The target was the 3-phenylpropionate/trans-cinnamate dioxygenase ferredoxin subunit from Actinomycetospora.

Target sequence: MMAWEAVADVDQMEEGEPVRVELGDTPVCVVLLSDTEACAVHDTCTHQGQSLAEGHVTPEDEIVCPAHASTFDLHTGEARGIPAVAPVASFPCRIDDGAVWVDVGD

Starting minibinder sequence: SEEVRRKYEERFADFTLAELLKLAYYTAYRIKRKIARHARKLREKGEFSIENLLRALEEDEKLQEDFIMLAVLLRKIEEALQ

Predicted complex (target, then binder):
Amino acid sequence: MMAWEAVADVDQMEEGEPVRVELGDTPVCVVLLSDTEACAVHDTCTHQGQSLAEGHVTPEDEIVCPAHASTFDLHTGEARGIPAVAPVASFPCRIDDGAVWVDVGD
Amino acid sequence: SEEVRRKYEERFADFTLAELLKLAYYTAYRIKRKIARHARKLREKGEFSIENLLRALEEDEKLQEDFIMLAVLLRKIEEALQ
């Protein structure tokens, strides 16, 4: 069974500013896209291991890694820009009762 | 600060022009959003003035780091174009 965890209150986040959270041993990059939508991906860039939460969120719902500007889709984790070609893990993420919830599973 | 500038100088040392341009664009975009957010919050409180905005920007340490990052990126772009 998947395990949902509340990671932050929405009113403590800013749209388009990624936040790194540790869920168990899993670093997760969480992005609030609007009052009703948030995304979560694994925080470790697949190119050189840099923290994605230190990167930039684009108007196209992508995260740009600070290391070599590798770009990942926030909804799917798919690599969208070179040099990264491998995706990052994408986690179920929702806003419920004013909080952002993420399910990293086991 | 000089430590933050050195961090970004080292981080971007081997970036291509394409990577520098991409990061500069999105760094400027993030700065714009943060400034607009500060201005909006001041207006909502009835406290907007240029003086109050500048004070709020100066107190935002993350924003100040973004300005340093952009400055480093722009300098490296200039060097790459020469």
């Amino acid at each position: 069974m998947m395990a949902w965890e509340a990671v932050a209150d929405v009113d403590q986040m800013e749209e388009g500013e990624p936040v790194r959270v540790e869920l168990g041993d899993t670093p997760v990059c969480v992005v609030l896209l609007s009052d009703t939508e948030a995304c979560a991906v694994h925080d470790t860039c697949t190119h050189q291991g840099q923290s994605l939460a230190e990167g930039h969120v684009t108007p196209e719902d992508e995260i740009v890694c600070p290391a070599h500007a590798s770009t990942f889709d926030l909804h799917t984790g798919e690599a969208r820009g070179i040099p990264a070609v491998a995706p990052v893990a994408s986690f179920p993420c929702r806003i419920d009762d004013g909080a952002v919830w993420v399910d990293v599973g086991d | 600060s000089e430590e933050v500038r050195r961090k970004y100088e080292e981080r971007f040392a081997d970036f291509t022009l394409a990577e520098l341009l991409k990061l500069a664009y999105y760094t400027a975009y993030r700065i714009k959003r943060k400034i607009a957010r500060h201005a909006r919050k001041l207006r909502e409180k009835g406290e907007f003035s240029i003086e109050n905005l500048l004070r709020a920007l100066e107190e935002d340490e993350k924003l100040q780091e973004d300005f340093i990052m952009l400055a480093v990126l722009l300098r490296k772009i200039e060097e790459a174009l020469q």

All structures and outcomes here were computed rather than measured, so every effect on binding is a prediction.

## Variant 1: R11V

The binder with R11V was predicted to underperform the starting design, which served as the first reference. Arg11, in the binder's first helix, had formed a salt bridge with target Glu54 and rested against target Pro66. Valine is short and uncharged, so it could not have kept that bridge. The variant had no reliable modeled placement, and the reference stayed as it was.

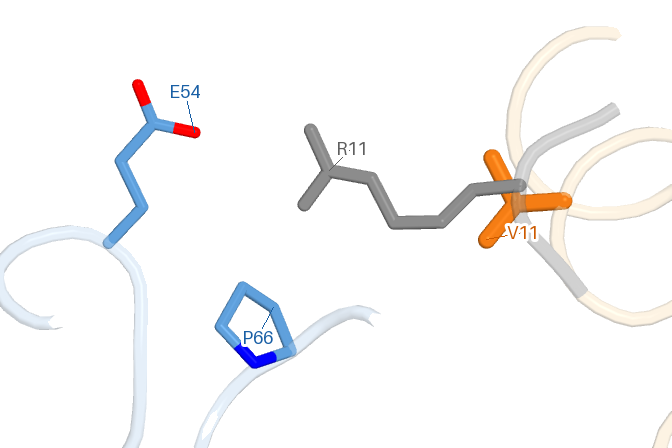
R11V, with the old side chain in gray, the new one in orange, and target Glu54 and Pro66 in blue. Only one of the repeated predictions is pictured each time, with dashes for its possible hydrogen bonds; some don't hold up in repeat predictions, and the text doesn't count them.

## Variant 2: D66Y

Carrying D66Y, the binder was expected to attach about as firmly as the reference. Asp66, in its fourth helix, had no steady partner, whereas tyrosine lay against target Glu17 and hydrogen-bonded to it. Binder Arg30 and Lys34 gained salt bridges to target Glu17 and Glu14, respectively, while binder Arg37 and Lys41 lost theirs to the same residues. Binder Arg33 also lost its hydrogen bond to the backbone of target Gly16. Gains and losses may have canceled, and the substitution was not kept.

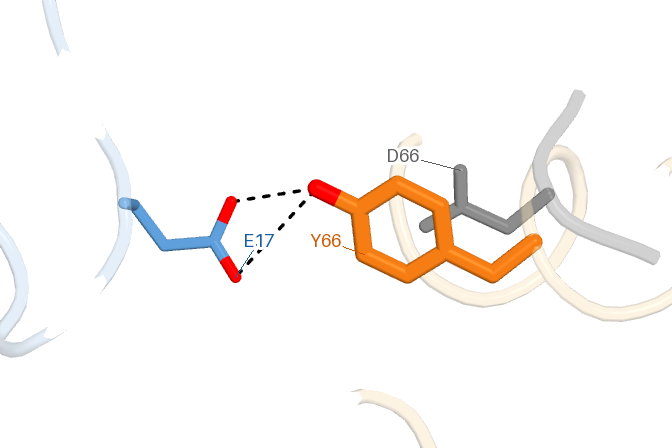
D66Y beside target Glu17.

## Variant 3: M69N

M69N likely made the binder looser than the reference, according to the prediction. Met69, in the binder's fourth helix, had only grazed target His56, and the asparagine variant could not be placed with confidence. So slight a contact did not readily explain the result.

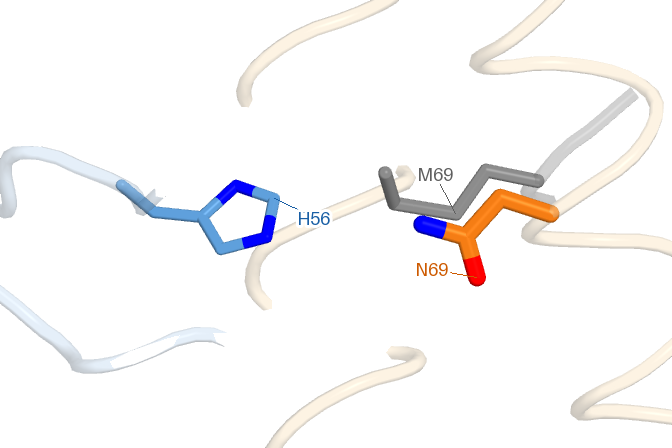
M69N beside target His56.

## Variant 4: R11Y

There was reason to expect that R11Y weakened binding relative to the reference. Tyrosine offers a broad ring but no positive charge to replace that of binder Arg11 opposite target Glu54. No dependable bound arrangement emerged, which suggested that bulk alone was not enough here.

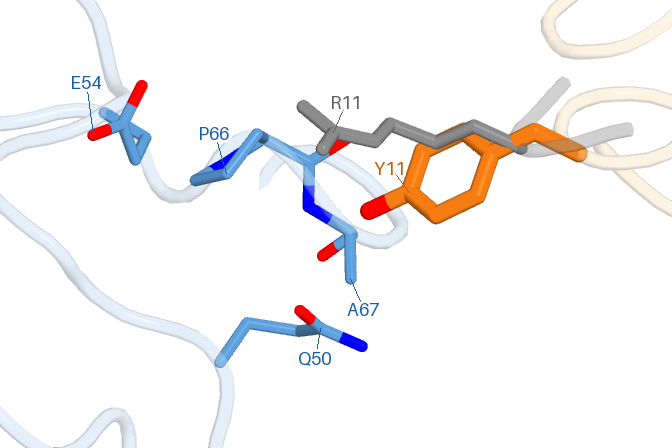
R11Y with target Gln50, Glu54, Pro66 and Ala67.

## Variant 5: R11M

When R11M was applied to the reference, predicted binding went down. Methionine is long and flexible, much like the arginine stem, yet the binder's position on the target became uncertain. Together with the valine and tyrosine results, this pointed to a need for the charged tip that paired with target Glu54.

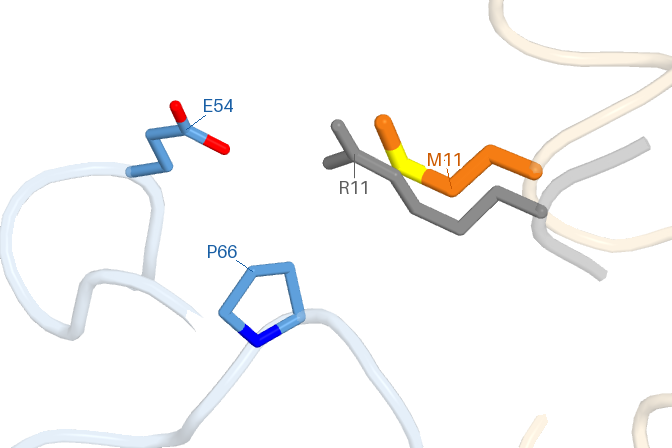
R11M with target Glu54 and Pro66.

## Variant 6: R30K

The binder with R30K fell short of the reference in computed binding. Arg30, in the binder's second helix, had leaned on target His56 and hydrogen-bonded both to it and to the backbone of target Gly55. Lysine preserved the charge but gave no trustworthy complex, so positive charge alone apparently did not satisfy this site.

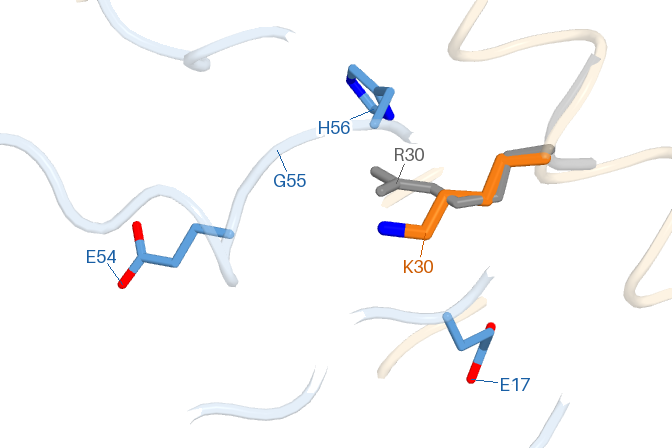
R30K with target Glu17, Glu54, Gly55 and His56.

## Variant 7: E19R

With E19R, the binder was predicted to hold the target less firmly than the reference did. Glu19, in its second helix, had hydrogen-bonded to target His68 and touched both that residue and target Ala69. Arginine added length and reversed the charge. Either could have been unfavorable, and the modeled complex was too uncertain to distinguish them.

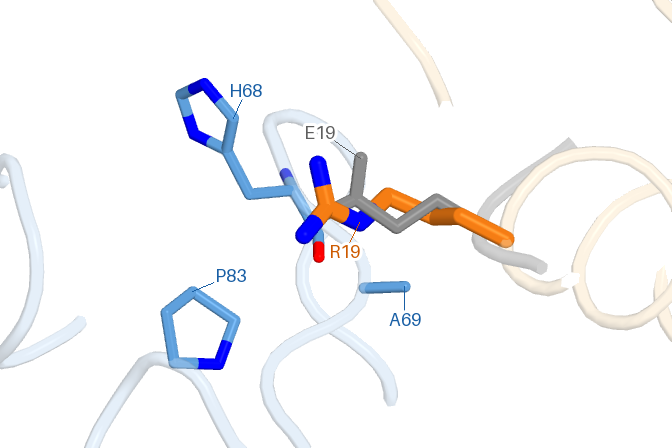
E19R with target His68, Ala69 and Pro83.

## Variant 8: R30Y

R30Y probably gave a looser binder than the reference, as modeled. A rigid aromatic ring replaced the flexible arginine that had reached target Gly55 and His56. The ring may have been hard to accommodate there, though no convincing placement was available to confirm it.

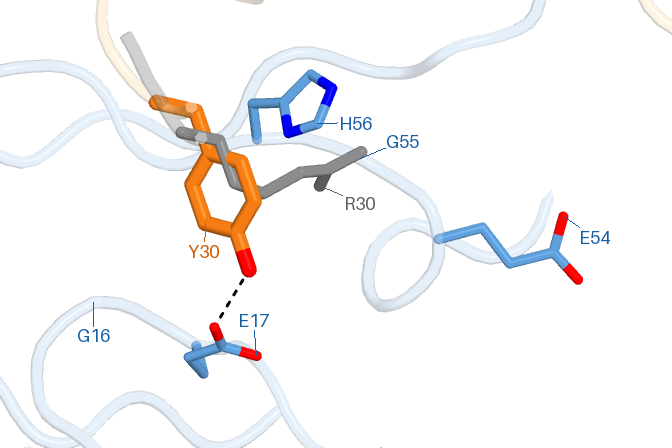
R30Y with target Gly16, Glu17, Glu54, Gly55 and His56.

## Variant 9: F15N

F15N was expected to make binding far stronger than that of the reference. Phe15, in a binder loop, had rested against target Ala67 and His68, while asparagine instead hydrogen-bonded to the backbone of target Ala67. Binder Leu23 gained contact with target Pro66, although hydrogen bonds from binder Glu19 to target His68 and from binder Arg33 to target Gly16 disappeared.

A small amide can pair with exposed backbone, which a phenyl ring cannot do in the same way, and it may have let the binder settle better against this target loop. The variant became the reference.

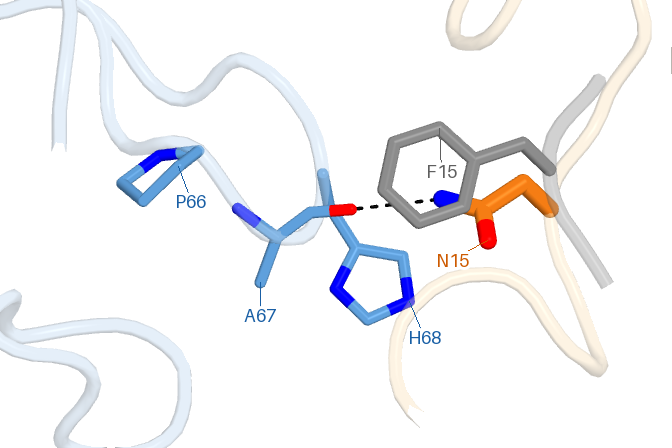
F15N with target Pro66, Ala67 and His68.

## Variant 10: L23V

Applying L23V to the new reference lowered predicted binding. Leucine and valine, at this position in the binder's second helix, both touched target Pro66 and Ala69, so the contacts did not explain the drop. Valine's shorter reach or lower preference for helices may have contributed.

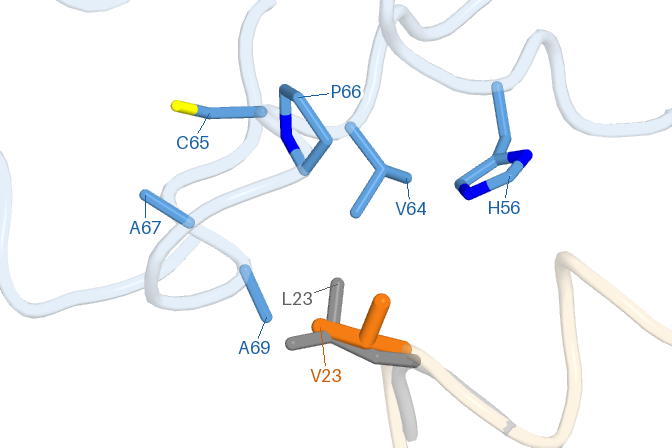
L23V with target His56, Val64, Cys65, Pro66, Ala67 and Ala69.

## Variant 11: R30A

The binder with R30A was predicted to outbind the reference. Alanine stayed against target His56 but gave up arginine's hydrogen bonds to it and to target Gly55. Binder Tyr26 also lost contact with target His56, and binder Arg33 lost a hydrogen bond to the backbone of target Glu15.

These losses did not account for an improvement. Possibly a compact, helix-favoring residue fitted more easily than arginine, lysine or tyrosine, though the last two were tested only before F15N. The reference now carried F15N and R30A.

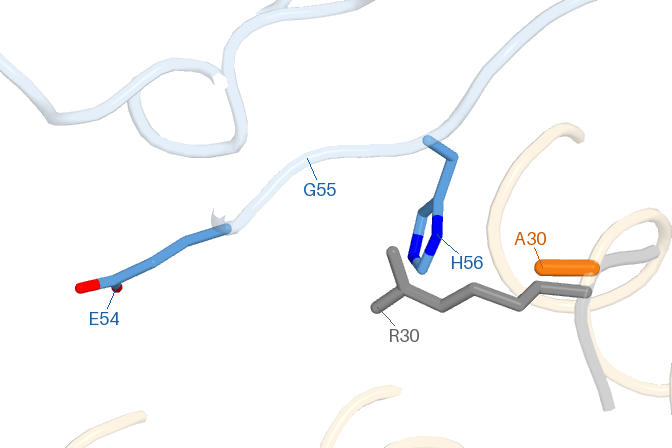
R30A with target Glu54, Gly55 and His56.

## Variant 12: R33L

Carrying R33L, the binder was expected to attach less firmly than the reference. Arg33, in its second helix, had lightly brushed target Glu15, Gly16 and Val57. Leucine made no lasting contact, and binder Thr27 lost its hydrogen bond to target His56. A long, polar side chain may have been needed to reach the target from here.

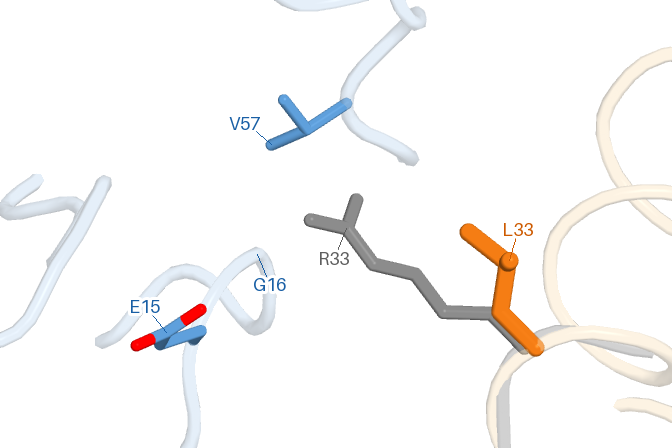
R33L with target Glu15, Gly16 and Val57.

## Variant 13: R33H

R33H likely loosened the binder's modeled grip relative to the reference. Histidine did not sustain arginine's faint contacts with target Glu15, Gly16 and Val57, and binder Lys22 lost its hydrogen bond to target Thr71. Histidine is polar but shorter and mostly neutral, which suggested that reach or charge mattered beyond polarity.

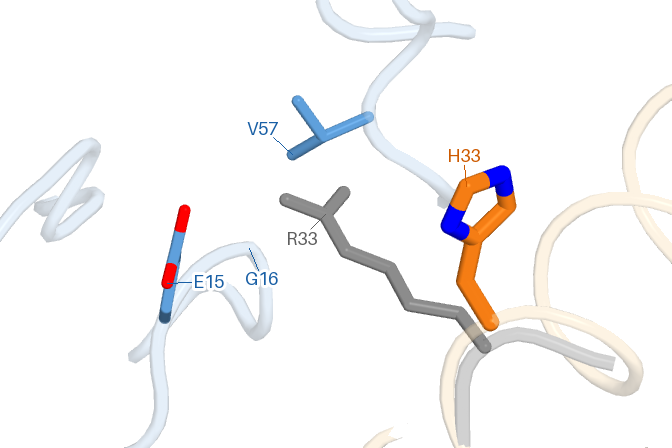
R33H with target Glu15, Gly16 and Val57.

## Variant 14: R11K

There were grounds to expect that R11K made binding weaker than in the reference. Lysine hydrogen-bonded to target Gln50, giving up arginine's salt bridge with target Glu54 and its contacts with target Pro66 and Ala67. The bond between binder Lys22 and target Thr71 was also lost. Since the charge was unchanged, the site appeared to depend on arginine's length and flat guanidinium group as well.

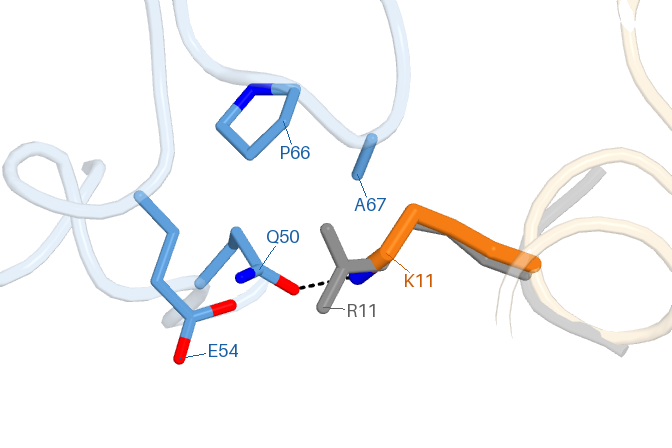
R11K with target Gln50, Glu54, Pro66 and Ala67.

## Variant 15: L23W

Once L23W was applied, computed binding fell far below that of the reference. Binder Leu23 had nestled against target Pro66 and Ala69, and with tryptophan the binder found no well-defined position. The large indole probably overfilled a space that valine may have underfilled.

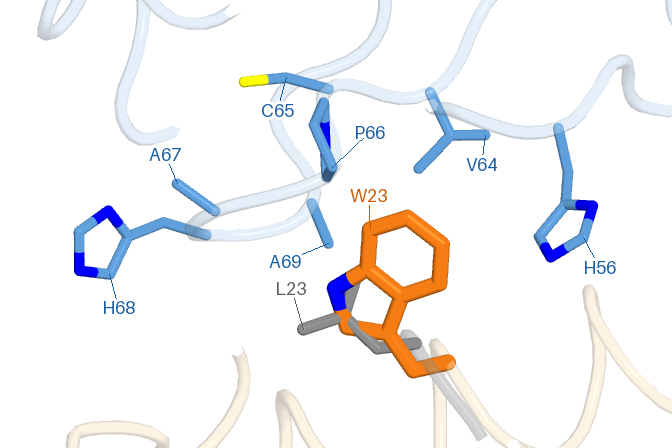
L23W with target His56 and Val64 through Ala69.

## Variant 16: E19Q

The binder with E19Q roughly matched the reference in predicted binding. Glutamine lay against target His68, just as glutamate had. The two have nearly the same shape, so the negative charge seemed dispensable in this background. The reference kept Glu19.

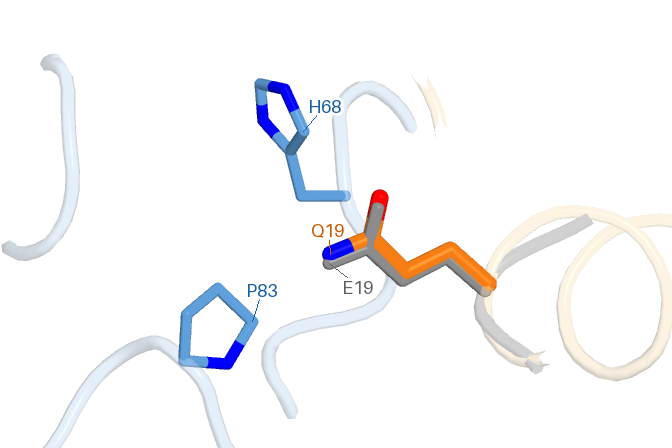
E19Q with target His68 and Pro83.

## Variant 17: N15Y

Bearing N15Y, the binder was predicted to attach far less firmly than the reference. The substitution removed the amide that had bonded to the backbone of target Ala67, and the complex could not be modeled reliably. Both tyrosine and phenylalanine fared much worse than asparagine, consistent with an aromatic ring being too bulky beside this target loop.

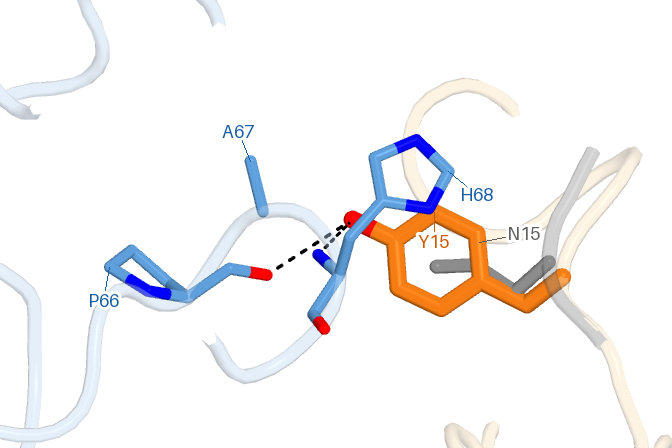
N15Y with target Pro66, Ala67 and His68.

## Variant 18: E19I

E19I likely produced a looser binder than the reference, by the computed comparison. Isoleucine still touched target His68, so the contacts offered no explanation. Taken with the arginine and glutamine results, this hinted at a preference for a polar side chain of moderate length.

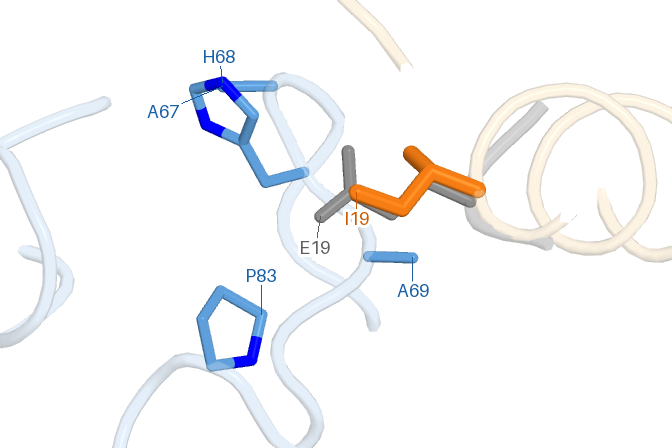
E19I with target Ala67, His68, Ala69 and Pro83.

## Variant 19: D66Y

There was reason to expect that D66Y, added to the reference carrying F15N and R30A, strengthened binding. Binder Asp66 had only skimmed target His56, whereas tyrosine lay against both His56 and Glu17 of the target and hydrogen-bonded to the latter. Binder Tyr26 and Thr27 gained contact with target His56, as did binder Arg33 with target Gly16. Binder Arg11 lost touch with target Ala67, and binder Arg37 lost its contact and salt bridge with target Glu17.

The same substitution had been about neutral in the starting design. Shortening binder residue 30 may have opened room for the ring beside target His56, but no variant separated that effect from the influence of F15N. D66Y was kept.

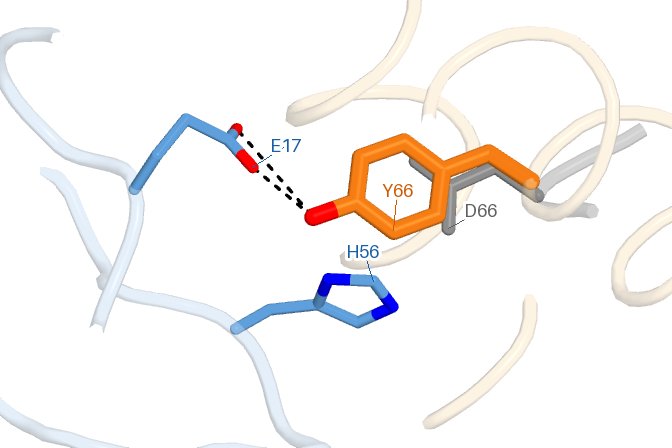
D66Y with target Glu17 and His56.

## Final design

The best design overall combined F15N, R30A and D66Y. It was predicted to bind far better than the start, and its interface was modeled with confidence.

Final sequence: SEEVRRKYEERFADNTLAELLKLAYYTAYAIKRKIARHARKLREKGEFSIENLLRALEEDEKLQEYFIMLAVLLRKIEEALQ

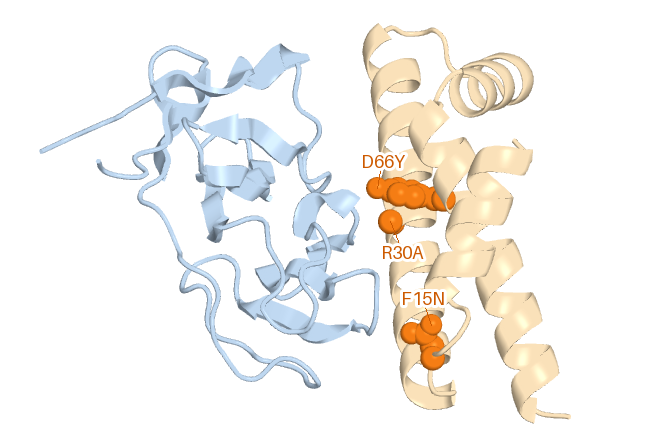
The whole final complex, with the target in pale blue, the binder in pale orange, and the side chains changed by F15N, R30A and D66Y as orange spheres.

## What the target wants from a binder

Around target Glu54 and the target loop from Pro66 to Ala69, the predictions favored closely matched side chains. On the binder, these were arginine at 11 for the salt bridge, asparagine at 15 for a backbone hydrogen bond, glutamate or glutamine at 19, and a medium-sized hydrophobic leucine at 23.

Around target His56, they favored a small alanine at binder position 30 together with tyrosine at 66 and methionine at 69. Arginine was preferred at binder position 33, where it ultimately hydrogen-bonded to the backbones of target Gly16 and Val57.

Other contacts in the final model were never tested by substitution. Binder Lys22 bonded to target Ala69 and Thr71, and binder Thr27 to target His56. Binder Tyr26 covered target His56, Thr58 and Val64, and binder Tyr29 met target Pro59. Binder Lys34 and Arg37 formed salt bridges with target Glu14, although binder Asp60 placed a like charge nearby.

The predictions argued most strongly against aromatic rings at binder position 15 and tryptophan at 23. They also disfavored every tested replacement of binder Arg11, Arg33 and Met69, along with arginine or isoleucine at 19, valine at 23, and lysine or tyrosine at 30.